# Substitutions in a minibinder against a Bacillota PAS fold

The target was a PAS fold from Bacillota.

Target sequence: MAYREGLELRARKQLGFAFRDISEHLPGAFIIYRADKEDDELFYANQEFLHMAGYKDMDELFRLTKKSFSNLIREDEKKKIEASIWKQIDNGNGNDYIHFHLRRADGSYLSVLDHGRIVENQQYGKVFYVLFMDWEDIKSHYSEKFSG

Starting binder sequence: SEEKLKEVIELLKKLAEENSPYGAFIFDMIIDAFENRKGDYEIVVLIALYILRKFKEFVKDEKIKEEIQKLIDLLKELLKE

A model of the two together, with the target as the first chain:
Amino acid sequence: MAYREGLELRARKQLGFAFRDISEHLPGAFIIYRADKEDDELFYANQEFLHMAGYKDMDELFRLTKKSFSNLIREDEKKKIEASIWKQIDNGNGNDYIHFHLRRADGSYLSVLDHGRIVENQQYGKVFYVLFMDWEDIKSHYSEKFSG
Amino acid sequence: SEEKLKEVIELLKKLAEENSPYGAFIFDMIIDAFENRKGDYEIVVLIALYILRKFKEFVKDEKIKEEIQKLIDLLKELLKE
């Protein structure tokens, strides 16, 4: 079996577990949203994401963002970042890794790196599964390596 | 170097198999990113380092921790290239 086919089989097998079980056993801030150019509905965010972005719970996240992923992106970056995401997907890459400023619950911004993939989900359809990483955290490790 | 990247990918695949099903999701994403990217892999390496450091603290098995550290060291070498 080709490695790519094996990767897809393992991803499907692991996504057969409940989303909560997977997200609770993975380190990092995790969300799920609809992979559609016209409807980017947020379906899920784990506790680490809620803490990172400063939302009390998923109800607050959904209310303040109106359940739209686009509302998590700083206004002046929305068009560029959304275009970049869909360009990567349309070119068949299946992953993105995009730096942008995530809007926190209090209206401030957090610099993040977005690493995601599209998955066919039997409950939600075609979705993005996304890991967010604190870019300042990444940069501090990067700066330490190159400065010293 | 291409040889170091191949070694990184092989170690990632080993980690994905050893930590199925919970950890493999993330490692499979990193492997796919390395295999699908074109040109500069620096971002993929930084993502991998971030994830591997967090996963190392999460894992209890000392043998797996050692494998993760070996991979971290290789990834750091790739960044210097």
């Amino acid at each position: 079996m080709a490695y790519r086919e094996g990767l897809e089989l393992r991803a499907r097998k692991q996504l057969g577990f409940a989303f909560r079980d997977i997200s609770e056993h993975l380190p990092g801030a995790f969300i799920i949203y609809r992979a559609d150019k016209e409807d980017d509905e947020l379906f899920y965010a784990n506790q680490e994401f809620l803490h990172m972005a400063g939302y009390k719970d998923m109800d607050e996240l959904f209310r303040l963002t109106k359940k739209s992923f686009s509302n998590l992106i700083r206004e002046d970056e929305k068009k560029k970042i959304e275009a970049s995401i869909w360009k990567q997907i349309d070119n068949g890459n299946g992953n993105d890794y995009i730096h942008f400023h995530l809007r926190r619950a209090d209206g401030s911004y957090l610099s993040v790196l977005d690493h995601g993939r599209i998955v066919e989900n039997q409950q939600y359809g075609k979705v993005f599964y996304v890991l967010f990483m604190d870019w300042e955290d990444i940069k501090s490790h990067y700066s330490e390596k190159f400065s010293g | 170097s291409e040889e170091k990247l191949k070694e990184v990918i092989e170690l990632l695949k080993k980690l994905a198999e050893e930590n199925s099903p919970y950890g493999a999701f993330i490692f499979d994403m990193i492997i796919d990113a390395f295999e699908n990217r074109k040109g500069d892999y620096e971002i993929v390496v930084l993502i991998a380092l971030y994830i591997l450091r967090k996963f190392k603290e999460f894992v209890k098995d000392e043998k797996i921790k050692e494998e993760i550290q070996k991979l971290i060291d290789l990834l750091k070498e790739l960044l210097k290239e």

Every structure and binding effect described here was computed, not measured.

## Step 1: L46I

Given L46I, the binder was predicted to bind the target better. In helix 3, L46 had rested against target I138 and Y142. Isoleucine kept those contacts and also reached H141, and the pose shifted. The branched hydrophobic side chain may have fitted this patch more closely. L46I was carried forward into the current lead.

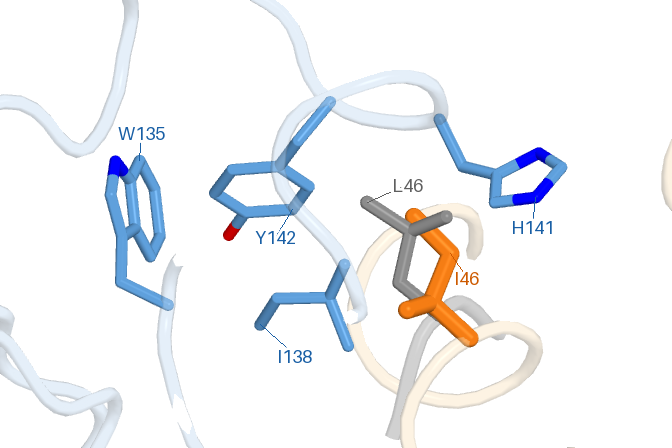
L46I with target I138, H141 and Y142, showing the old side chain in gray, the new one in orange and target residues in blue. Each close-up shows one of several predicted models, with close polar atoms joined by dashes; the text follows the consensus of the predictions, so the two can differ.

## Step 2: I47K

The I47K variant was predicted to bind far less strongly than the current lead. I47, in helix 3, had sat among target Y97, L113, H115 and M133, whereas the variant could not be placed reliably. Burying a charge in this largely hydrophobic patch was probably costly. I47 stayed.

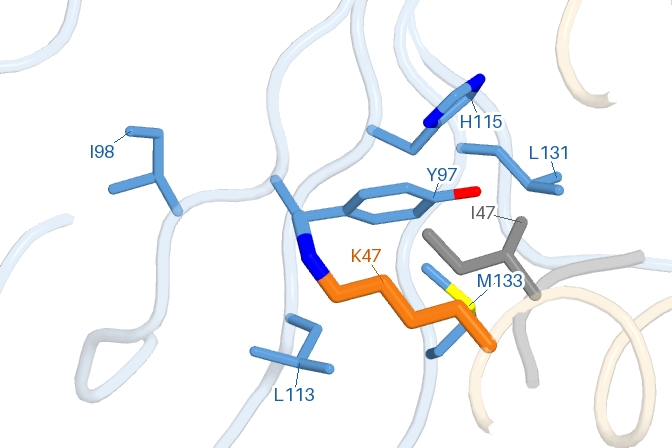
I47K with target Y97, L113, H115 and M133.

## Step 3: K76E

With K76E introduced, the computed verdict was a large improvement in binding. Neither lysine nor glutamate at this helix 4 position touched the target consistently. Elsewhere, binder K13 gained contact with target Y3, binder D28 met target L7, and binder D32 formed a salt bridge with target R4. The charge reversal may have acted through the binder's fold or overall charge, but the contacts did not reveal how. L46I+K76E became the current lead.

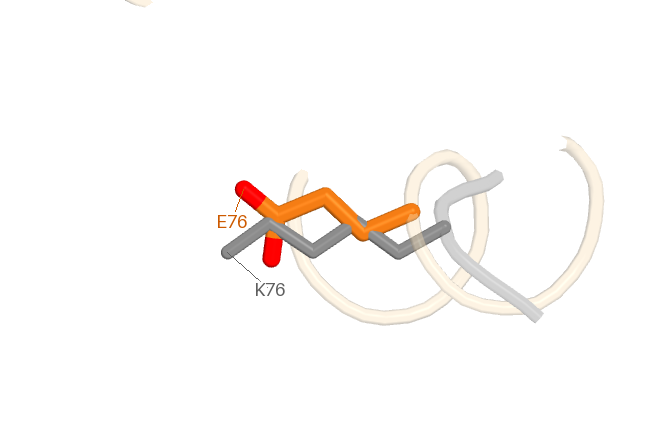
K76E, with no target residue near enough to be drawn.

## Step 4: I26L

Upon I26L, the modelled complex formed far less readily. I26, in helix 2, had lain against target F30, while leucine only grazed P27 and L131. Binder Y22 gained contact with target L26, but binder D32 lost target N95 and R117, and binder K38 lost its hydrogen bond to the target N91 backbone. Since both isomers are hydrophobic, shape probably made the difference. I26 was retained.

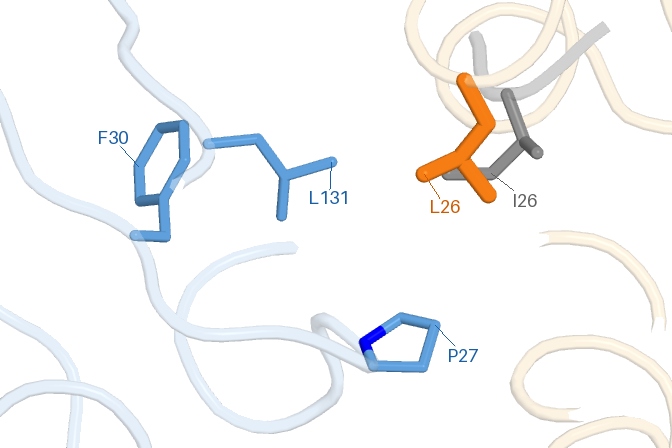
I26L with target P27, F30 and L131.

## Step 5: F58L

With F58L, the binder was expected to bind far worse. The helix 3 phenylalanine had covered target H25 and P27, and leucine reached only P27. New contacts from binder I26 to target P27 and from the binder N36 backbone to target N93 did not compensate. The broad ring seemed better able to span this target loop, and F58 remained.

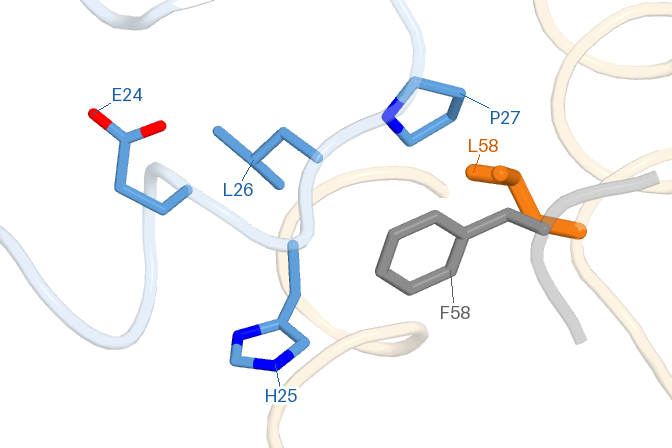
F58L beside target H25 and P27.

## Step 6: P21G

Predicted binding for P21G was much weaker than for the current lead. P21, in the loop before helix 2, had made a backbone hydrogen bond to target Q14. Glycine merely brushed target A18 and D21, and the pose moved. Binder Y22 picked up target L26 and P27, while binder K13, F25 and D28 lost target Y3, L26 and L7, respectively. Proline's rigidity may have held the loop in position. The substitution was dropped.

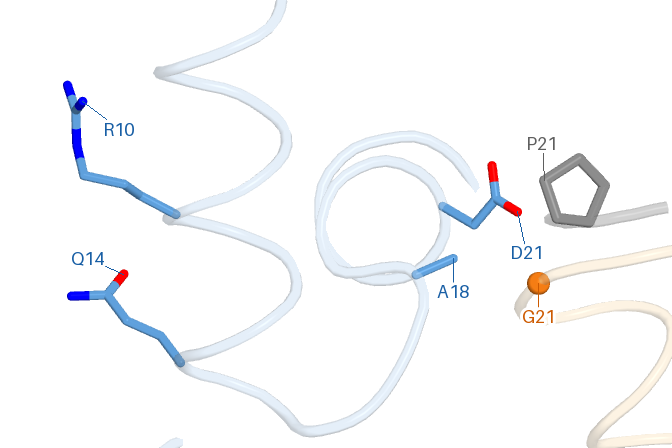
P21G with target Q14, A18 and D21.

## Step 7: A33T

Introducing A33T brought a large predicted impairment of binding. A33, in helix 2, had made only glancing contact with target N95, Y97 and H115, and the threonine variant had no dependable binding arrangement. The light contact may have reflected a space too tight for a larger side chain. A33 was kept.

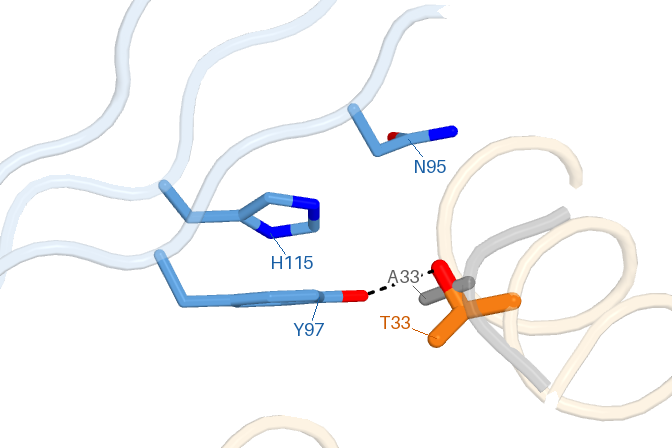
A33T with target N95, Y97 and H115.

## Step 8: N36D

After N36D, the complex was predicted to form about as readily as before. N36, in helix 2, had hydrogen-bonded to target R4 and touched N93. Aspartate instead hydrogen-bonded to Y97 and the N93 backbone, while touching N93 and N95. Binder D32 gained a salt bridge to target R117, but binder K13, D28 and K38 lost target Y3, L7 and N91, respectively. Gains and losses apparently balanced, and the current lead kept N36.

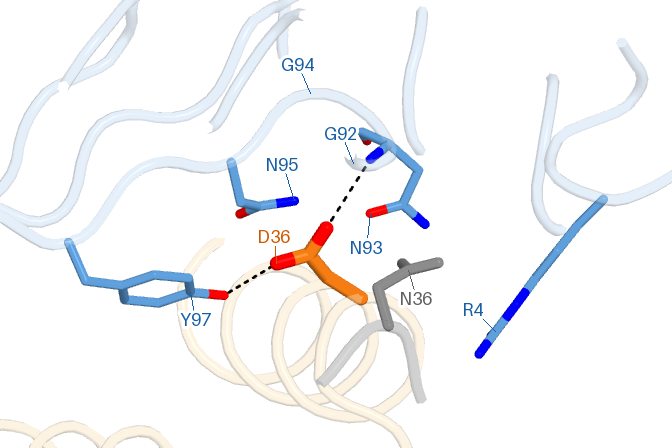
N36D with target R4, N93, N95 and Y97.

## Step 9: A16S

A binder carrying A16S was predicted to bind far worse. A16, in helix 1, had only skimmed target Y3, and the variant did not settle into a credible complex. So light a contact did not explain the result, although serine's polarity and lower helix propensity could have disturbed the binder itself. A16 stayed.

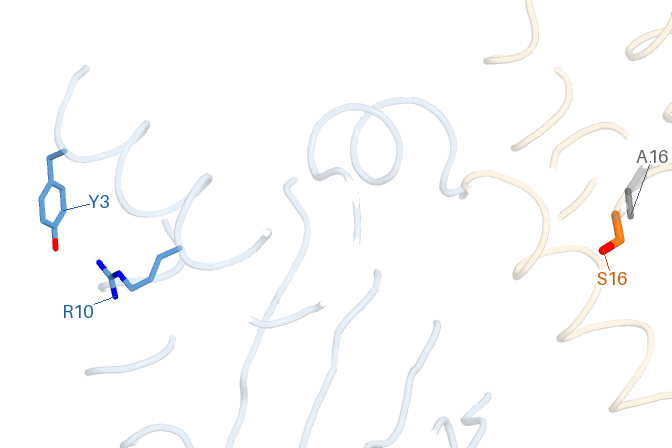
A16S near target Y3 and R10.

## Step 10: E35V

The E35V variant fell far below the current lead in predicted binding. E35, in helix 2, had formed a salt bridge with target R4, and with valine the placement became uncertain. Valine cannot pair with arginine's charge and is less suited to a helix, and either could have contributed. E35 was retained.

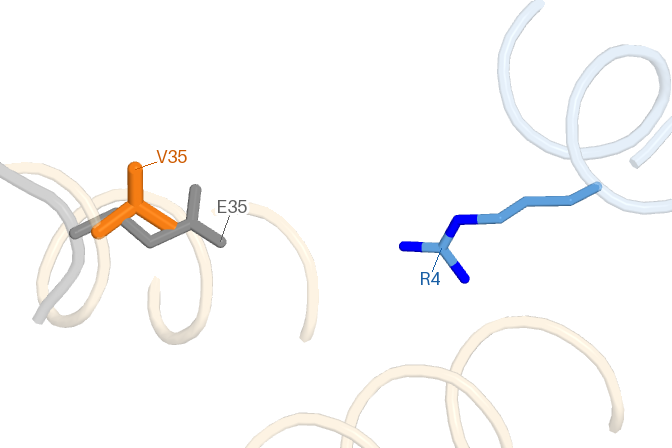
E35V beside target R4.

## Step 11: Y22D

For Y22D, the computed outcome was a severe impairment of binding. The helix 2 tyrosine had leaned against target I22, and no reliable pose emerged with aspartate. A short, charged side chain was probably a poor replacement for a ring against this hydrophobic neighbour. Y22 remained.

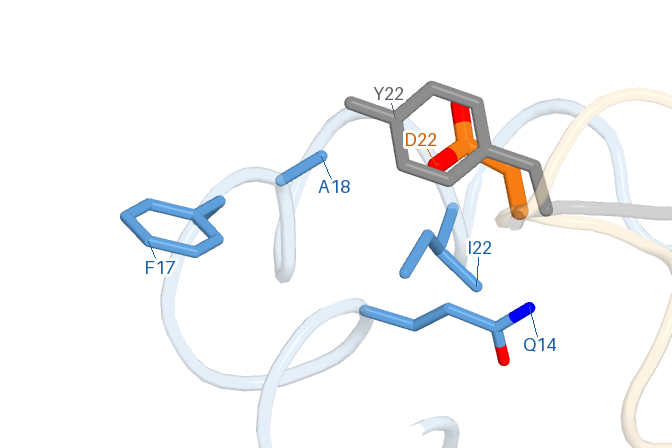
Y22D with target F17, A18 and I22.

## Step 12: I43L

Upon I43L, complex formation was predicted to be much less favorable. I43, in helix 3, had touched both target Y97 and F146, while leucine held only Y97. Binder D32 also lost its salt bridge to target R4, and binder I47 lost target H115. Isoleucine's branching seemed better matched to these aromatic residues, and I43 was kept.

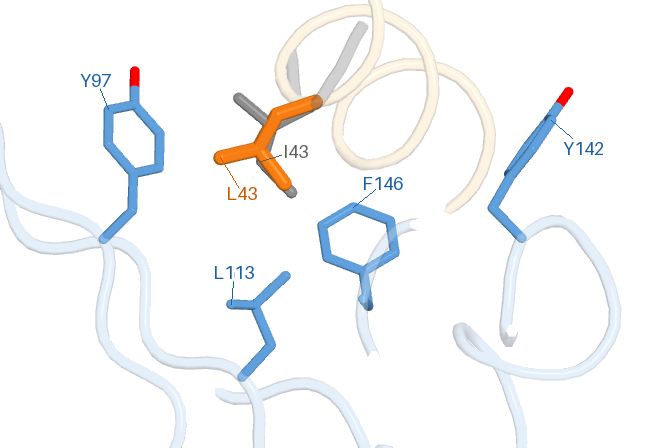
I43L with target Y97 and F146.

## Step 13: S20D

Given S20D, the binder was expected to bind much more poorly. S20, in the loop before helix 2, had been in only faint contact with target R10. Although aspartate could in principle pair with that arginine, the variant could not be positioned with confidence. The loop may have depended on serine's small size or local hydrogen bonding. S20 stayed.

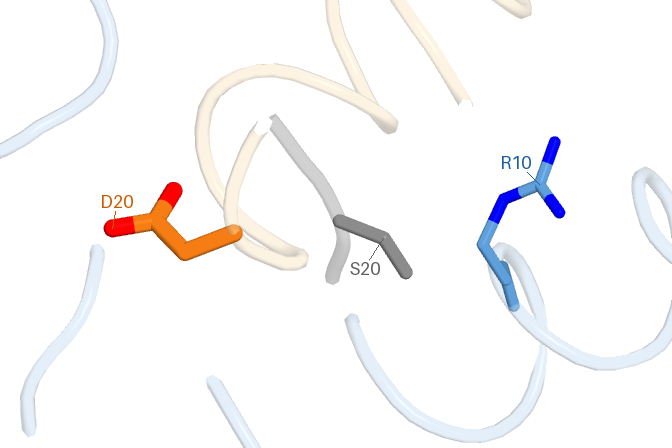
S20D near target R10, with the variant laid onto the earlier design's pose.

## Step 14: A33K

The A33K variant was computed to bind far more weakly than the current lead. Where alanine had grazed target N95, Y97 and H115, lysine lay against Y97 and the pose shifted. Binder S20 and P21 made new contacts with target Q14, and P21 also met A11. However, binder D28 lost target L7, and binder D32 lost target N95 and R117. Together with A33T, this suggested little room beyond a methyl group. A33 was retained.

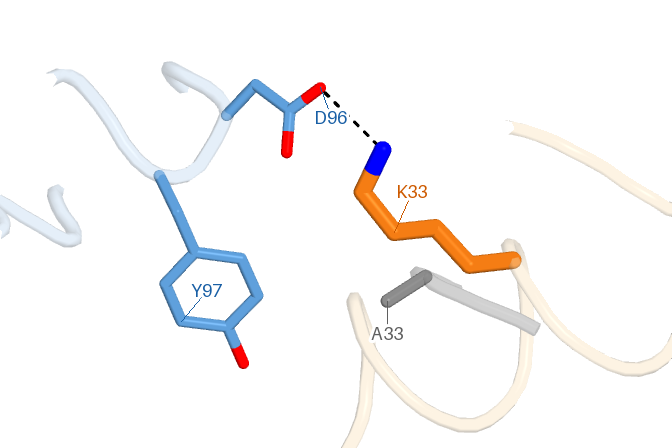
A33K with target D96 and Y97, with the old binder laid onto the new pose.

## Step 15: S20R

With S20R introduced, the predicted verdict was a large loss of binding. Serine's slight contact with target R10 gave way to a complex with no well-defined arrangement. Repulsion between arginines was possible, but aspartate had also fared badly here. A need for a small, neutral loop residue fitted both results better, and S20 remained.

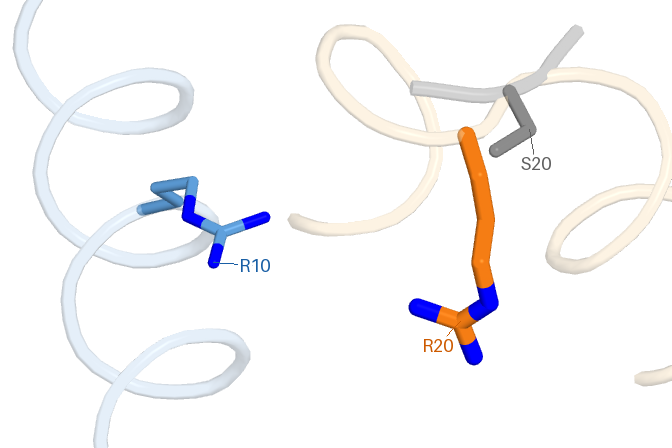
S20R near target R10.

## Step 16: D40A

After D40A, the modelled complex formed much less readily. D40, in the loop before helix 3, had made a salt bridge with target K145, while alanine had no lasting contact with the target. Losing that charge pair was a plausible cause. D40 was kept.

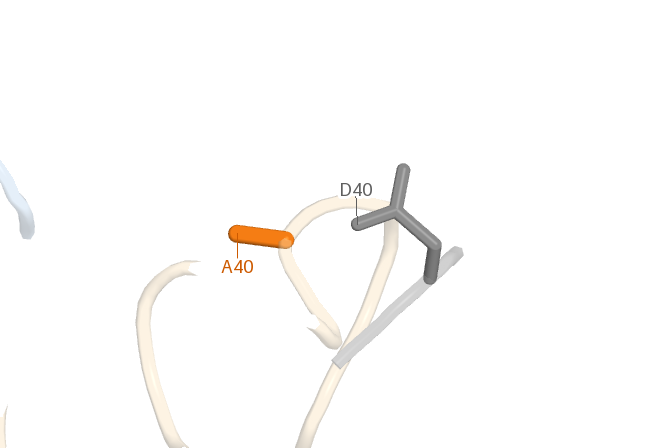
D40A, with the old binder laid onto the new pose and no target residue near enough to be drawn.

## Step 17: Y50L

With Y50L, the binder was predicted to bind far worse. Y50, in helix 3, had stretched across target M133, D137 and I138, and the leucine variant gave no trustworthy pose. Leucine probably lacked the reach and flat surface needed to cover this patch. Y50 stayed.

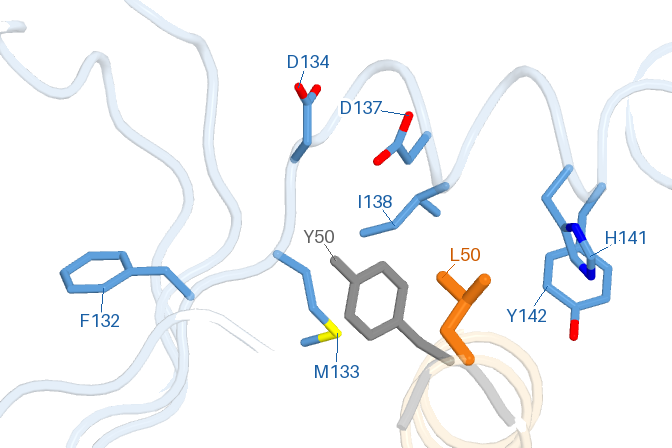
Y50L with target M133, D137 and I138.

## The resulting design

The best design was L46I+K76E, with a confidently modelled interface and predicted binding far better than that of the starting binder.

Final binder sequence: SEEKLKEVIELLKKLAEENSPYGAFIFDMIIDAFENRKGDYEIVVIIALYILRKFKEFVKDEKIKEEIQKLIDLLEELLKE

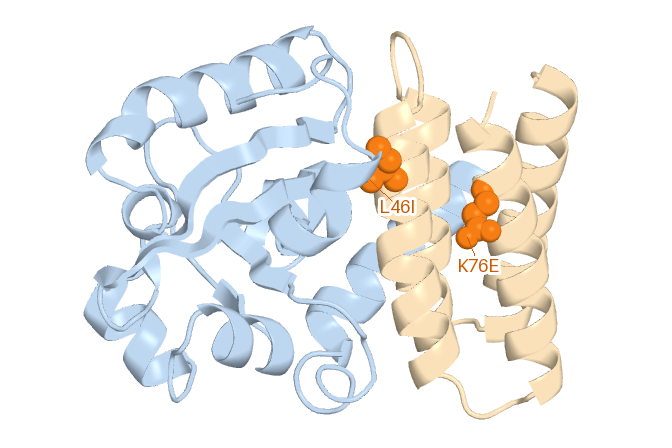
The whole final complex, with the target in pale blue, the binder in pale orange and the substituted side chains as orange spheres.

## What the predictions favor for this target

The predictions favored a hydrophobic face on binder helices 2 and 3, with closely matched shapes. Isoleucine suited position 26 against target F30, position 43 against Y97 and F146, position 46 against I138, H141 and Y142, and position 47 against Y97, L113, H115 and M133. Leucine was inferior at 26, 43 and 46. Aromatic rings were preferred at binder 22 against target I22, at 50 against M133, D137 and I138, and at 58 against H25 and P27. Binder F25, M29, I51 and F55 also contacted the target but were not varied.

Around that face, the models favored acidic residues opposite target cations: binder E35 with target R4 and binder D40 with target K145. Binder D28 and D32, also not varied, paired with target R10 and R4. Position 36 accepted asparagine or aspartate, and glutamate was preferred to lysine at 76 despite making no steady contact.

The predictions argued against placing charge in the hydrophobic face, shrinking its aromatic residues, or loosening the loop at binder P21. They also favored keeping binder A16, S20 and A33, where even residues that scarcely touched the target tolerated none of the replacements tried.